# Mutating a nanobody against a Rhodocyclales hemerythrin family protein

An aspartate on an exposed helix was the most distinctive residue of this site, with the starting nanobody's CDR2 loop gathered around its carboxylate. The target was a hemerythrin family protein from Rhodocyclales. All structures and binding outcomes here were computed predictions, and none was measured.

Target sequence: MYVAQHLIDWNSAYSIGLDEIDDQHKVLFDIINGMWASVINREKGGPLLDALDELERYTVTHFTAEETFMRSHGYSNFEAHKKQHDQFISRVRSERQSIEAGGPVSLDMINFLKDWLINHILVQDKAYAAEFKNKKLGVLGGFFSRLLRI

Starting nanobody: QVQLQESGGGLVQAGGSLRLSCTVSGRTSALYATGWFRQAAGKGREFVAAMSNTGIRTYHTDSVKGRFTISKDSAKNTMYLQMNSLKPEDTAVYYCAHGGILRRIVSAENVDNWGQGTQVTVSS

Predicted starting complex, target first:
């Protein structure tokens, strides 16, 4: 079976239009890709535990940056978005704790983290970025819409 | 089992450039980082720069930031340190370092494997 060198490759479809946040998403992809490679190469668990700790630490930093952006711009669905962030962090902590206690390391866990992150970016993160852009364009668009209807 | 081979050191005038190379061979973890330390005469080893296995994440010590760039040629499994605007203070033996995740490799005690070192001498 051929296995790709990376589980996730960045492409422009993942961009939400905020450069700093896009860069942070690339870092998360890099961490997950390293974990994927480690498991498919059947490496022993010490480096993987360190990588899960790094994922948790960076995810907290990243989600804090997003939540600050959303709160400062009055994002209408902030509470629901933050709940998803809290649930993901709890899942990463649970996986790290399970592996520390001798639990199995599986490709299914890493695929779940990848799938969650991709879906979160494409649906939830794009939604807050779009609301921010629509607020800016909506003011301008409303002006032109009234003019054209006259 | 990991072997590191450095090259590219030499003598250069202040303001000049050099590119160091490090080839990593043998079995290693996909999670382990590779980087550079340097040791000036009479001093301890100092972290210079490191990168994740893919080269996507990098760290540089403040004194080299903007002047040195770490990168990787994945096809050759070779890490590079491009050193521009060299100063006499950059004179040192430069060691390739491998082991540990990126956050940990910045401390010499977390390095699993060292190269033999390559001398960089910057004349005024």
């Amino acid at each position: 079976m051929y296995v790709a060198q990376h589980l996730i490759d960045w492409n422009s479809a993942y961009s939400i239009g905020l450069d700093e946040i896009d860069d942070q998403h690339k870092v998360l992809f890099d961490i997950i890709n390293g974990m994927w490679a480690s498991v498919i190469n059947r490496e022993k668990g010490g480096p993987l535990l360190d990588a899960l700790d790094e994922l948790e630490r960076y995810t907290v930093t990243h989600f804090t940056a997003e939540e600050t952006f959303m709160r400062s711009h009055g994002y209408s669905n902030f509470e629901a978005h933050k709940k998803q962030h809290d649930q993901f962090i709890s899942r990463v902590r649970s996986e790290r704790q399970s592996i520390e206690a001798g639990g199995p390391v599986s490709l299914d866990m890493i695929n779940f983290l990848k799938d969650w992150l991709i879906n979160h970016i494409l649906v939830q993160d794009k939604a807050y970025a779009a609301e921010f852009k629509n607020k800016k364009l909506g003011v301008l668009g409303g002006f032109f819409s009234r003019l054209l209807r006259i | 089992q990991v072997q590191l081979q450095e090259s590219g050191g030499g003598l250069v005038q202040a303001g000049g450039s050099l590119r160091l190379s490090c080839t990593v061979s043998g079995r290693t973890s996909a999670l382990y980082a590779t980087g550079w330390f340097r040791q000036a005469a009479g001093k301890g080893r100092e972290f210079v720069a490191a990168m994740s296995n893919t080269g996507i994440r990098t760290y540089h010590t403040d004194s080299v930031k903007g002047r040195f760039t770490i990168s990787k040629d994945s096809a050759k499994n070779t890490m590079y340190l491009q050193m521009n605007s060299l100063k006499p203070e950059d004179t040192a033996v430069y060691y390739c370092a491998h082991g540990g995740i990126l956050r940990r490799i910045v401390s010499a005690e977390n390095v699993d494997n060292w190269g033999q070192g390559t001398q960089v001498t910057v004349s005024s």

Residues are numbered sequentially along each chain, without an antibody numbering scheme, which makes that aspartate target D30. Nearby, the binder's CDR1 lay over a largely uncharged patch around target G34, while CDR3 faced an acidic stretch carrying target D50, D53 and E54. Each variant was made from the current lead, initially the starting design, and compared with it.

1. S52L+T54N replaced the CDR2 hydroxyls that hydrogen-bonded to target D30. The variant ranked worse and could not be placed on the target with confidence. Leucine's side chain cannot donate a hydrogen bond, so poorer pairing with the carboxylate was a plausible cause.

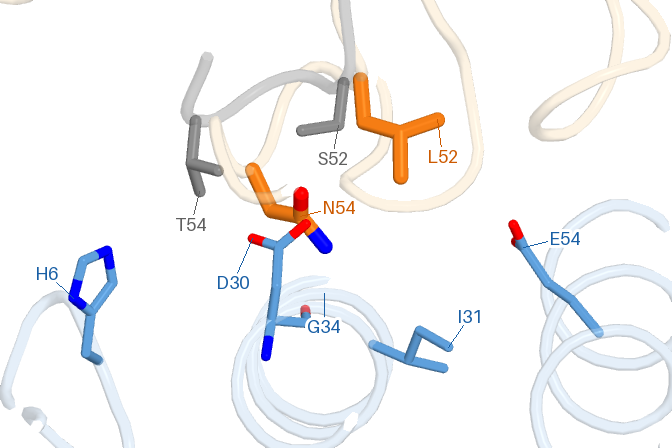
S52L+T54N laid onto the earlier pose near target H6, D30 and I31, with old side chains gray, new ones orange and target residues blue. In every panel, a dashed line is a polar contact in that particular model; the text counts only contacts that most of the models share.

2. T54N alone changed the threonine bonded to target D30 and left binder S52 intact. It was a far poorer predicted binder, with no dependable pose. Asparagine can donate hydrogen bonds, but its amide may have missed the geometry that the hydroxyl achieved. Why it fared worse alone than with S52L was unexplained.

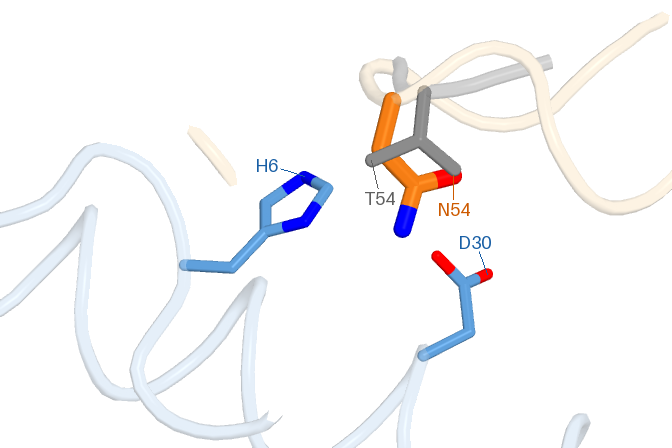
T54N laid onto the earlier pose, beside target H6 and D30.

3. A30S+L31N made CDR1 more polar. Binder A30 had rested on target A37, its backbone bonded to target E43, while binder L31 nestled among target G34, M35, S38, P47, L48 and A51. The pair ranked far worse, and its placement was uncertain. Burying an amide in that mostly nonpolar hollow was probably costly.

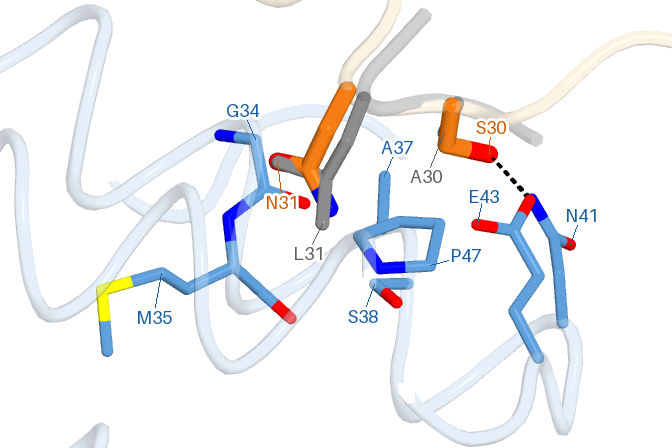
A30S+L31N among target G34, M35, A37, E43 and P47.

4. I56N+I101R exchanged a CDR2 isoleucine lying against target D30 and a CDR3 isoleucine lying against target D50 and E54. Predicted binding was far poorer, with no reliable pose to inspect. Arginine's charge should suit those acids, but its length, or lost nonpolar packing at either position, may have outweighed the attraction.

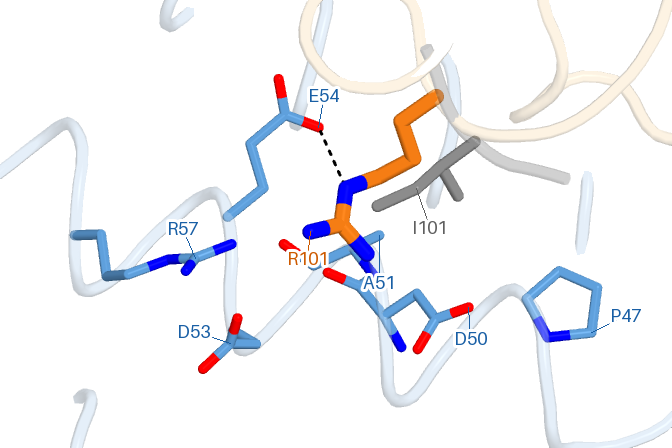
I101R near target D50, D53, E54 and R57.

5. L31V+Y32R+S52R altered the leucine in the hollow, the CDR1 tyrosine against target P47 and the serine bonded to target D30. This variant ranked far worse and found no convincing placement. Valine may have underfilled the hollow, or the long arginines may have fitted badly; the effects could not be separated.

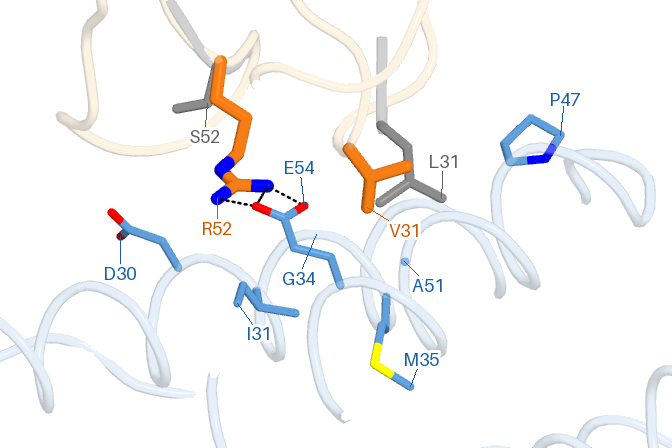
L31V and S52R with target D30, G34, M35 and P47.

6. T54Q put a longer amide in place of the hydroxyl bonded to target D30. It ranked worse, leaving the pose in doubt. As with asparagine, a flexible polar group seemed to offer too little in exchange for threonine's bond.

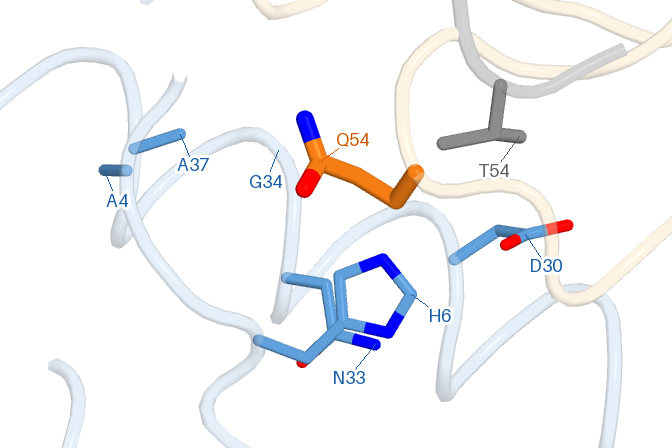
T54Q near target H6, D30, N33 and A37.

7. L31Y+T54P+I101V reached into every CDR, changing the leucine beside target M35, the threonine on target D30 and the isoleucine on target D50 and E54. The result was a far poorer predicted binder without a trustworthy pose. Tyrosine could have crowded the hollow, and proline both removes a hydroxyl and constrains the backbone, but no single mutation could be blamed.

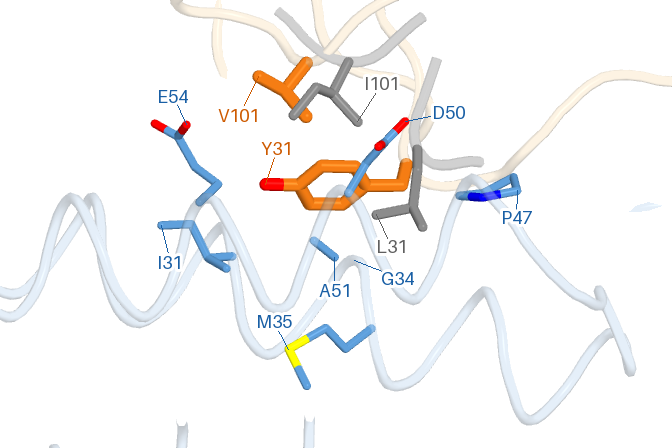
L31Y and I101V with target M35, P47, D50 and E54.

8. R57Q+I101P+R103G replaced that CDR3 isoleucine and two arginines. Binder R57 in CDR2 had touched target V27 and formed salt bridges with target D30 and E54; binder R103 in CDR3 had paired with target D53 beside the like-charged target R57. The variant ranked far worse, with its position unresolved. Lost charge pairing and a reshaped CDR3 backbone were both possible causes.

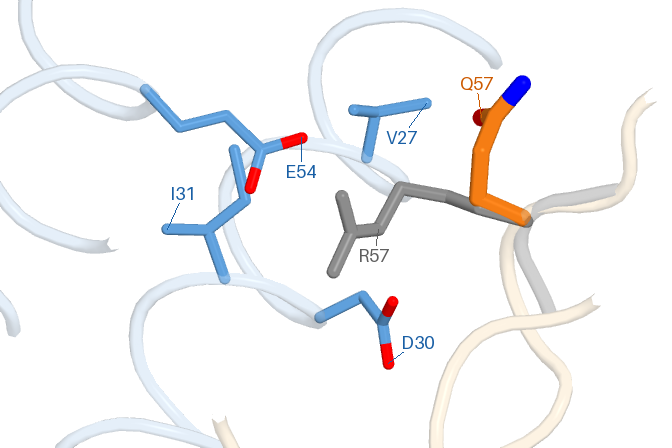
R57Q laid onto the earlier pose, near target V27, D30, I31 and E54.

9. A30S alone added a hydroxyl to the alanine beside target A37 and E43. It ranked about the same and was not kept. The serine preserved the old contacts and added side-chain hydrogen bonds to target N41 and E43, which perhaps only replaced bonds to water. This pointed to L31N as the likelier problem in variant 3.

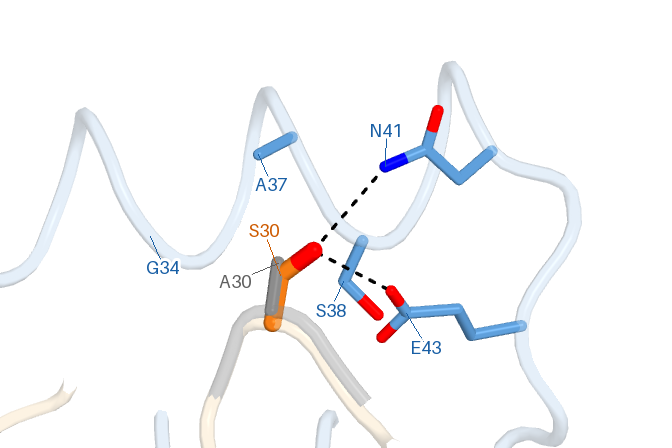
A30S beside target A37, N41 and E43.

10. I101V alone trimmed a carbon from the isoleucine against target D50 and E54. It ranked better and became the current lead. Valine held on to target D50 only, while binder R57 gained packing against target I31 and binder R103 a backbone hydrogen bond to target E54. Binder A30 lost its bond to target E43. The smaller side chain may have let CDR3 settle more comfortably against the helix.

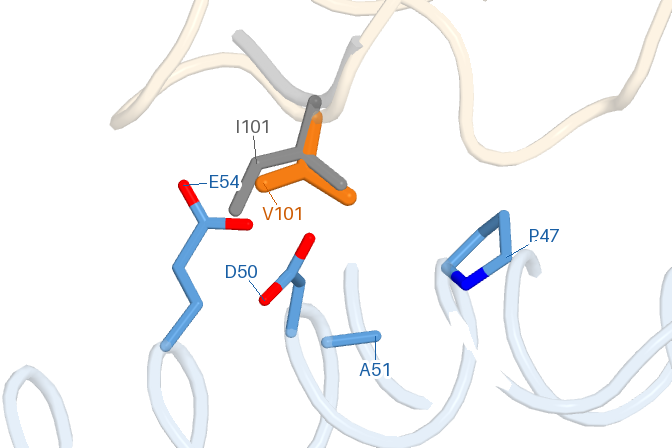
I101V with target P47, D50, A51 and E54.

11. G26V+L31G+R103N changed a CDR1 glycine with no lasting target contact, the leucine in the hollow, and the arginine now lying along target E54 and R57. Predicted binding was far poorer, and no clear pose emerged. Emptying the hollow was a reasonable suspect, although the other mutations could have contributed.

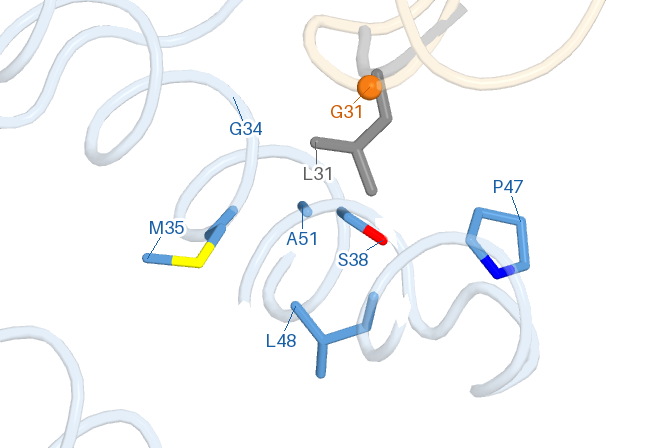
L31G laid onto the earlier pose, among target G34, M35, S38, P47 and A51.

12. A30S+R57S replaced an alanine that by now only grazed the target, and the arginine that lay over target V27 and I31 while bridging target D30 and E54. This was a better predicted binder, and both mutations joined I101V in the current lead. Binder S30 touched target A37 and bonded to target E43, while binder S57 made side-chain and backbone hydrogen bonds to target D30. In CDR3, V101 reached target A51, and L102 reached target I31 and E54. Since A30S had been neutral on the starting design, R57S was the likelier contributor, perhaps by making room for CDR3.

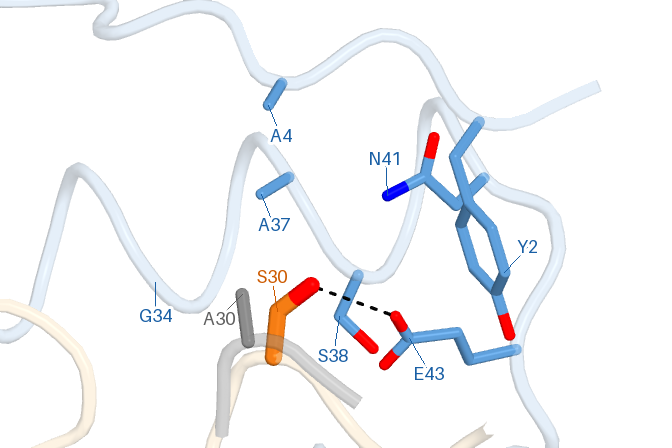
A30S near target Y2, G34, A37 and E43.

13. T54F substituted an aromatic ring for the threonine that touched and hydrogen-bonded to target D30. The ranking was essentially unchanged, so threonine stayed. Phenylalanine spread over target H6, N33, G34 and A37. That packing apparently offset the lost bond, as the amides tried on the starting design had not.

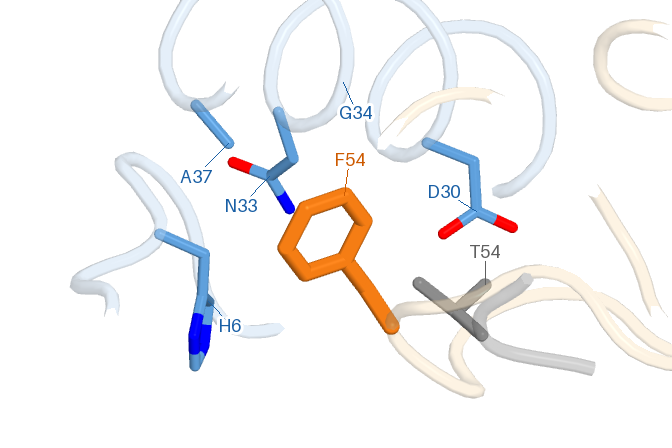
T54F with target H6, D30, N33, G34 and A37.

14. S57G removed the side chain of the serine that held target D30 through both hydroxyl and backbone. It ranked worse. The backbone bond survived and CDR2 gained contacts with target H6 and N33, but binder L102 left target E54. The missing hydroxyl bond, or a floppier loop, probably explained the decline.

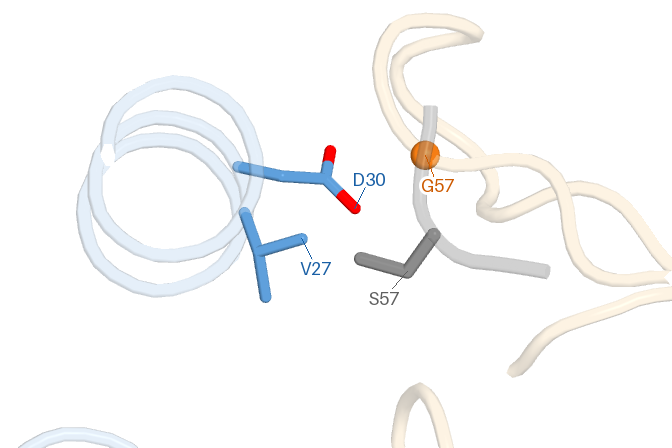
S57G beside target V27 and D30.

15. S52L+T54S changed the other CDR2 hydroxyl residues bonded to target D30. The pair made a poorer predicted binder. In a shifted pose, binder L52 had no persistent partner, S54 only brushed target A37, and binder I56 moved from target D30 to H6. The loop seemed to have loosened its hold on the aspartate.

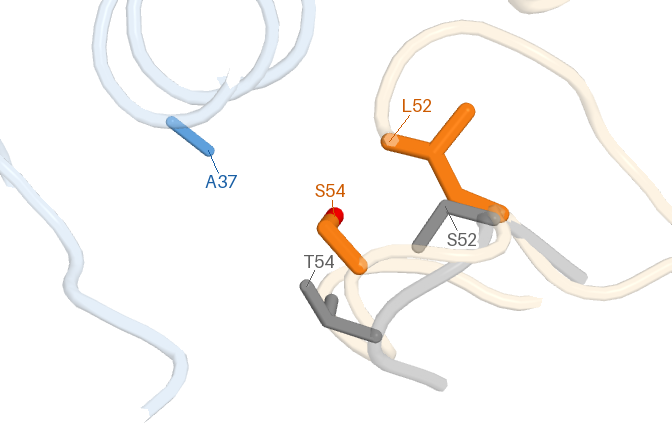
S52L+T54S near target A37, with the old binder laid onto the new pose.

16. S30Y+L102T+R104L altered CDR1 and CDR3 together. Binder S30 had contacted target A37 and E43, binder L102 had leaned on target I31 and E54, and binder R104 had formed salt bridges with target D50, D53 and E54. The variant ranked better and became the current lead. The pose moved, with binder Y30 covering target A4, H6, N33, G34 and A37 and hydrogen-bonding to the backbone of target A4. Binder T102 bonded to target E54 and touched target Y58, whereas L104 made no stable contact. Binder L31 slid from target M35 and S38 toward target I31. The ring plausibly suited the shallow surface left by glycine and alanine, though none of these mutations was tested alone.

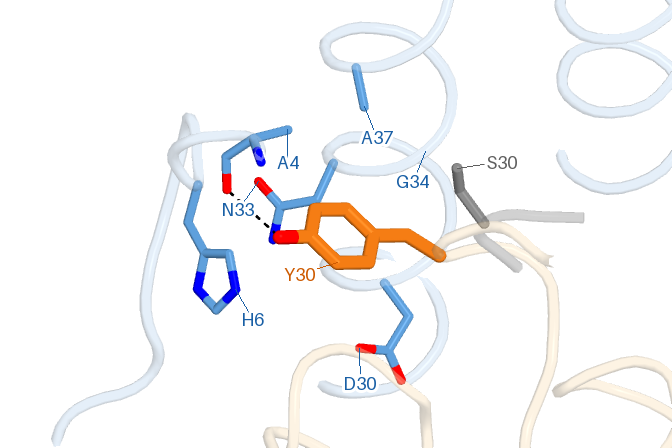
S30Y with target A4, H6, N33, G34 and A37, the old binder laid onto the new pose.

17. S52L+T54S was applied to this new lead, where both old residues bonded to target D30 and the threonine also touched target H6. It ranked far worse. The pose shifted, with binder S54 bonding to target H6, D30 and N33, and L52 lying against target K26, V27 and D30. Binder Y30 lost target H6 and N33, and binder L31 lost target I31. Despite the added CDR2 contacts, covering a carboxylate with leucine and disturbing CDR1 probably cost more than was gained.

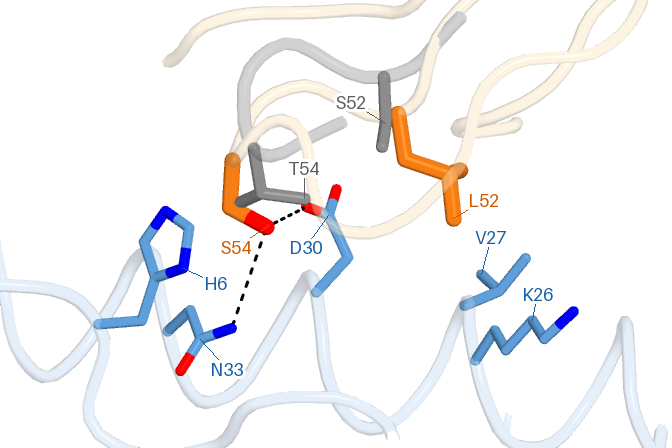
S52L+T54S with target H6, K26, V27, D30 and N33.

The best design was variant 16, which carried A30Y+R57S+I101V+L102T+R104L relative to the start. It ranked far better than the starting nanobody, and its interface was predicted with confidence.

Final sequence: QVQLQESGGGLVQAGGSLRLSCTVSGRTSYLYATGWFRQAAGKGREFVAAMSNTGISTYHTDSVKGRFTISKDSAKNTMYLQMNSLKPEDTAVYYCAHGGVTRLIVSAENVDNWGQGTQVTVSS

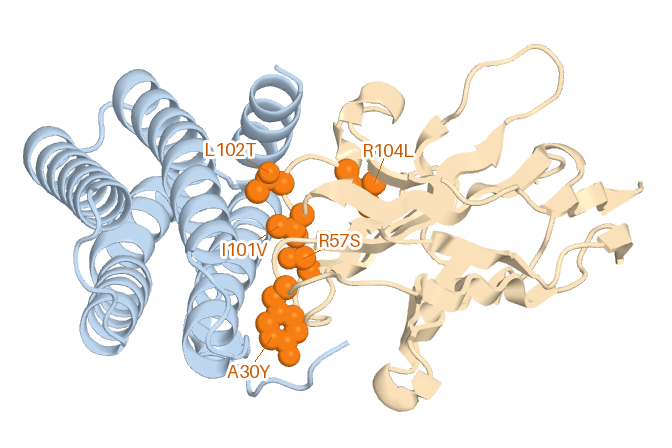
The whole final complex, with the target pale blue, the binder pale orange and side chains that differ from the start as orange spheres.

Taken together, the predictions favored small hydroxyl side chains around target D30, supplied by binder S52, T54 and S57. Phenylalanine was tolerated at binder position 54, where it found other packing. In CDR1 they favored leucine at 31, finally against target I31, D50 and A51, although it was only ever mutated alongside other residues. In CDR3 they preferred the compact V101 to isoleucine. An aromatic Y30 over target G34 and A37, a polar T102 on target E54 and an uncharged L104 were favored as a set.

Binder R27 and R103 ended in salt bridges with target E43 and E54, respectively, yet this acidic site did not simply reward positive charge: two of the improvements removed salt-bridging arginines. The predictions argued against amides at binder position 54 and glycine at 57, and against combinations that put leucine or arginine at 52, put arginine or proline at 101, or replaced L31.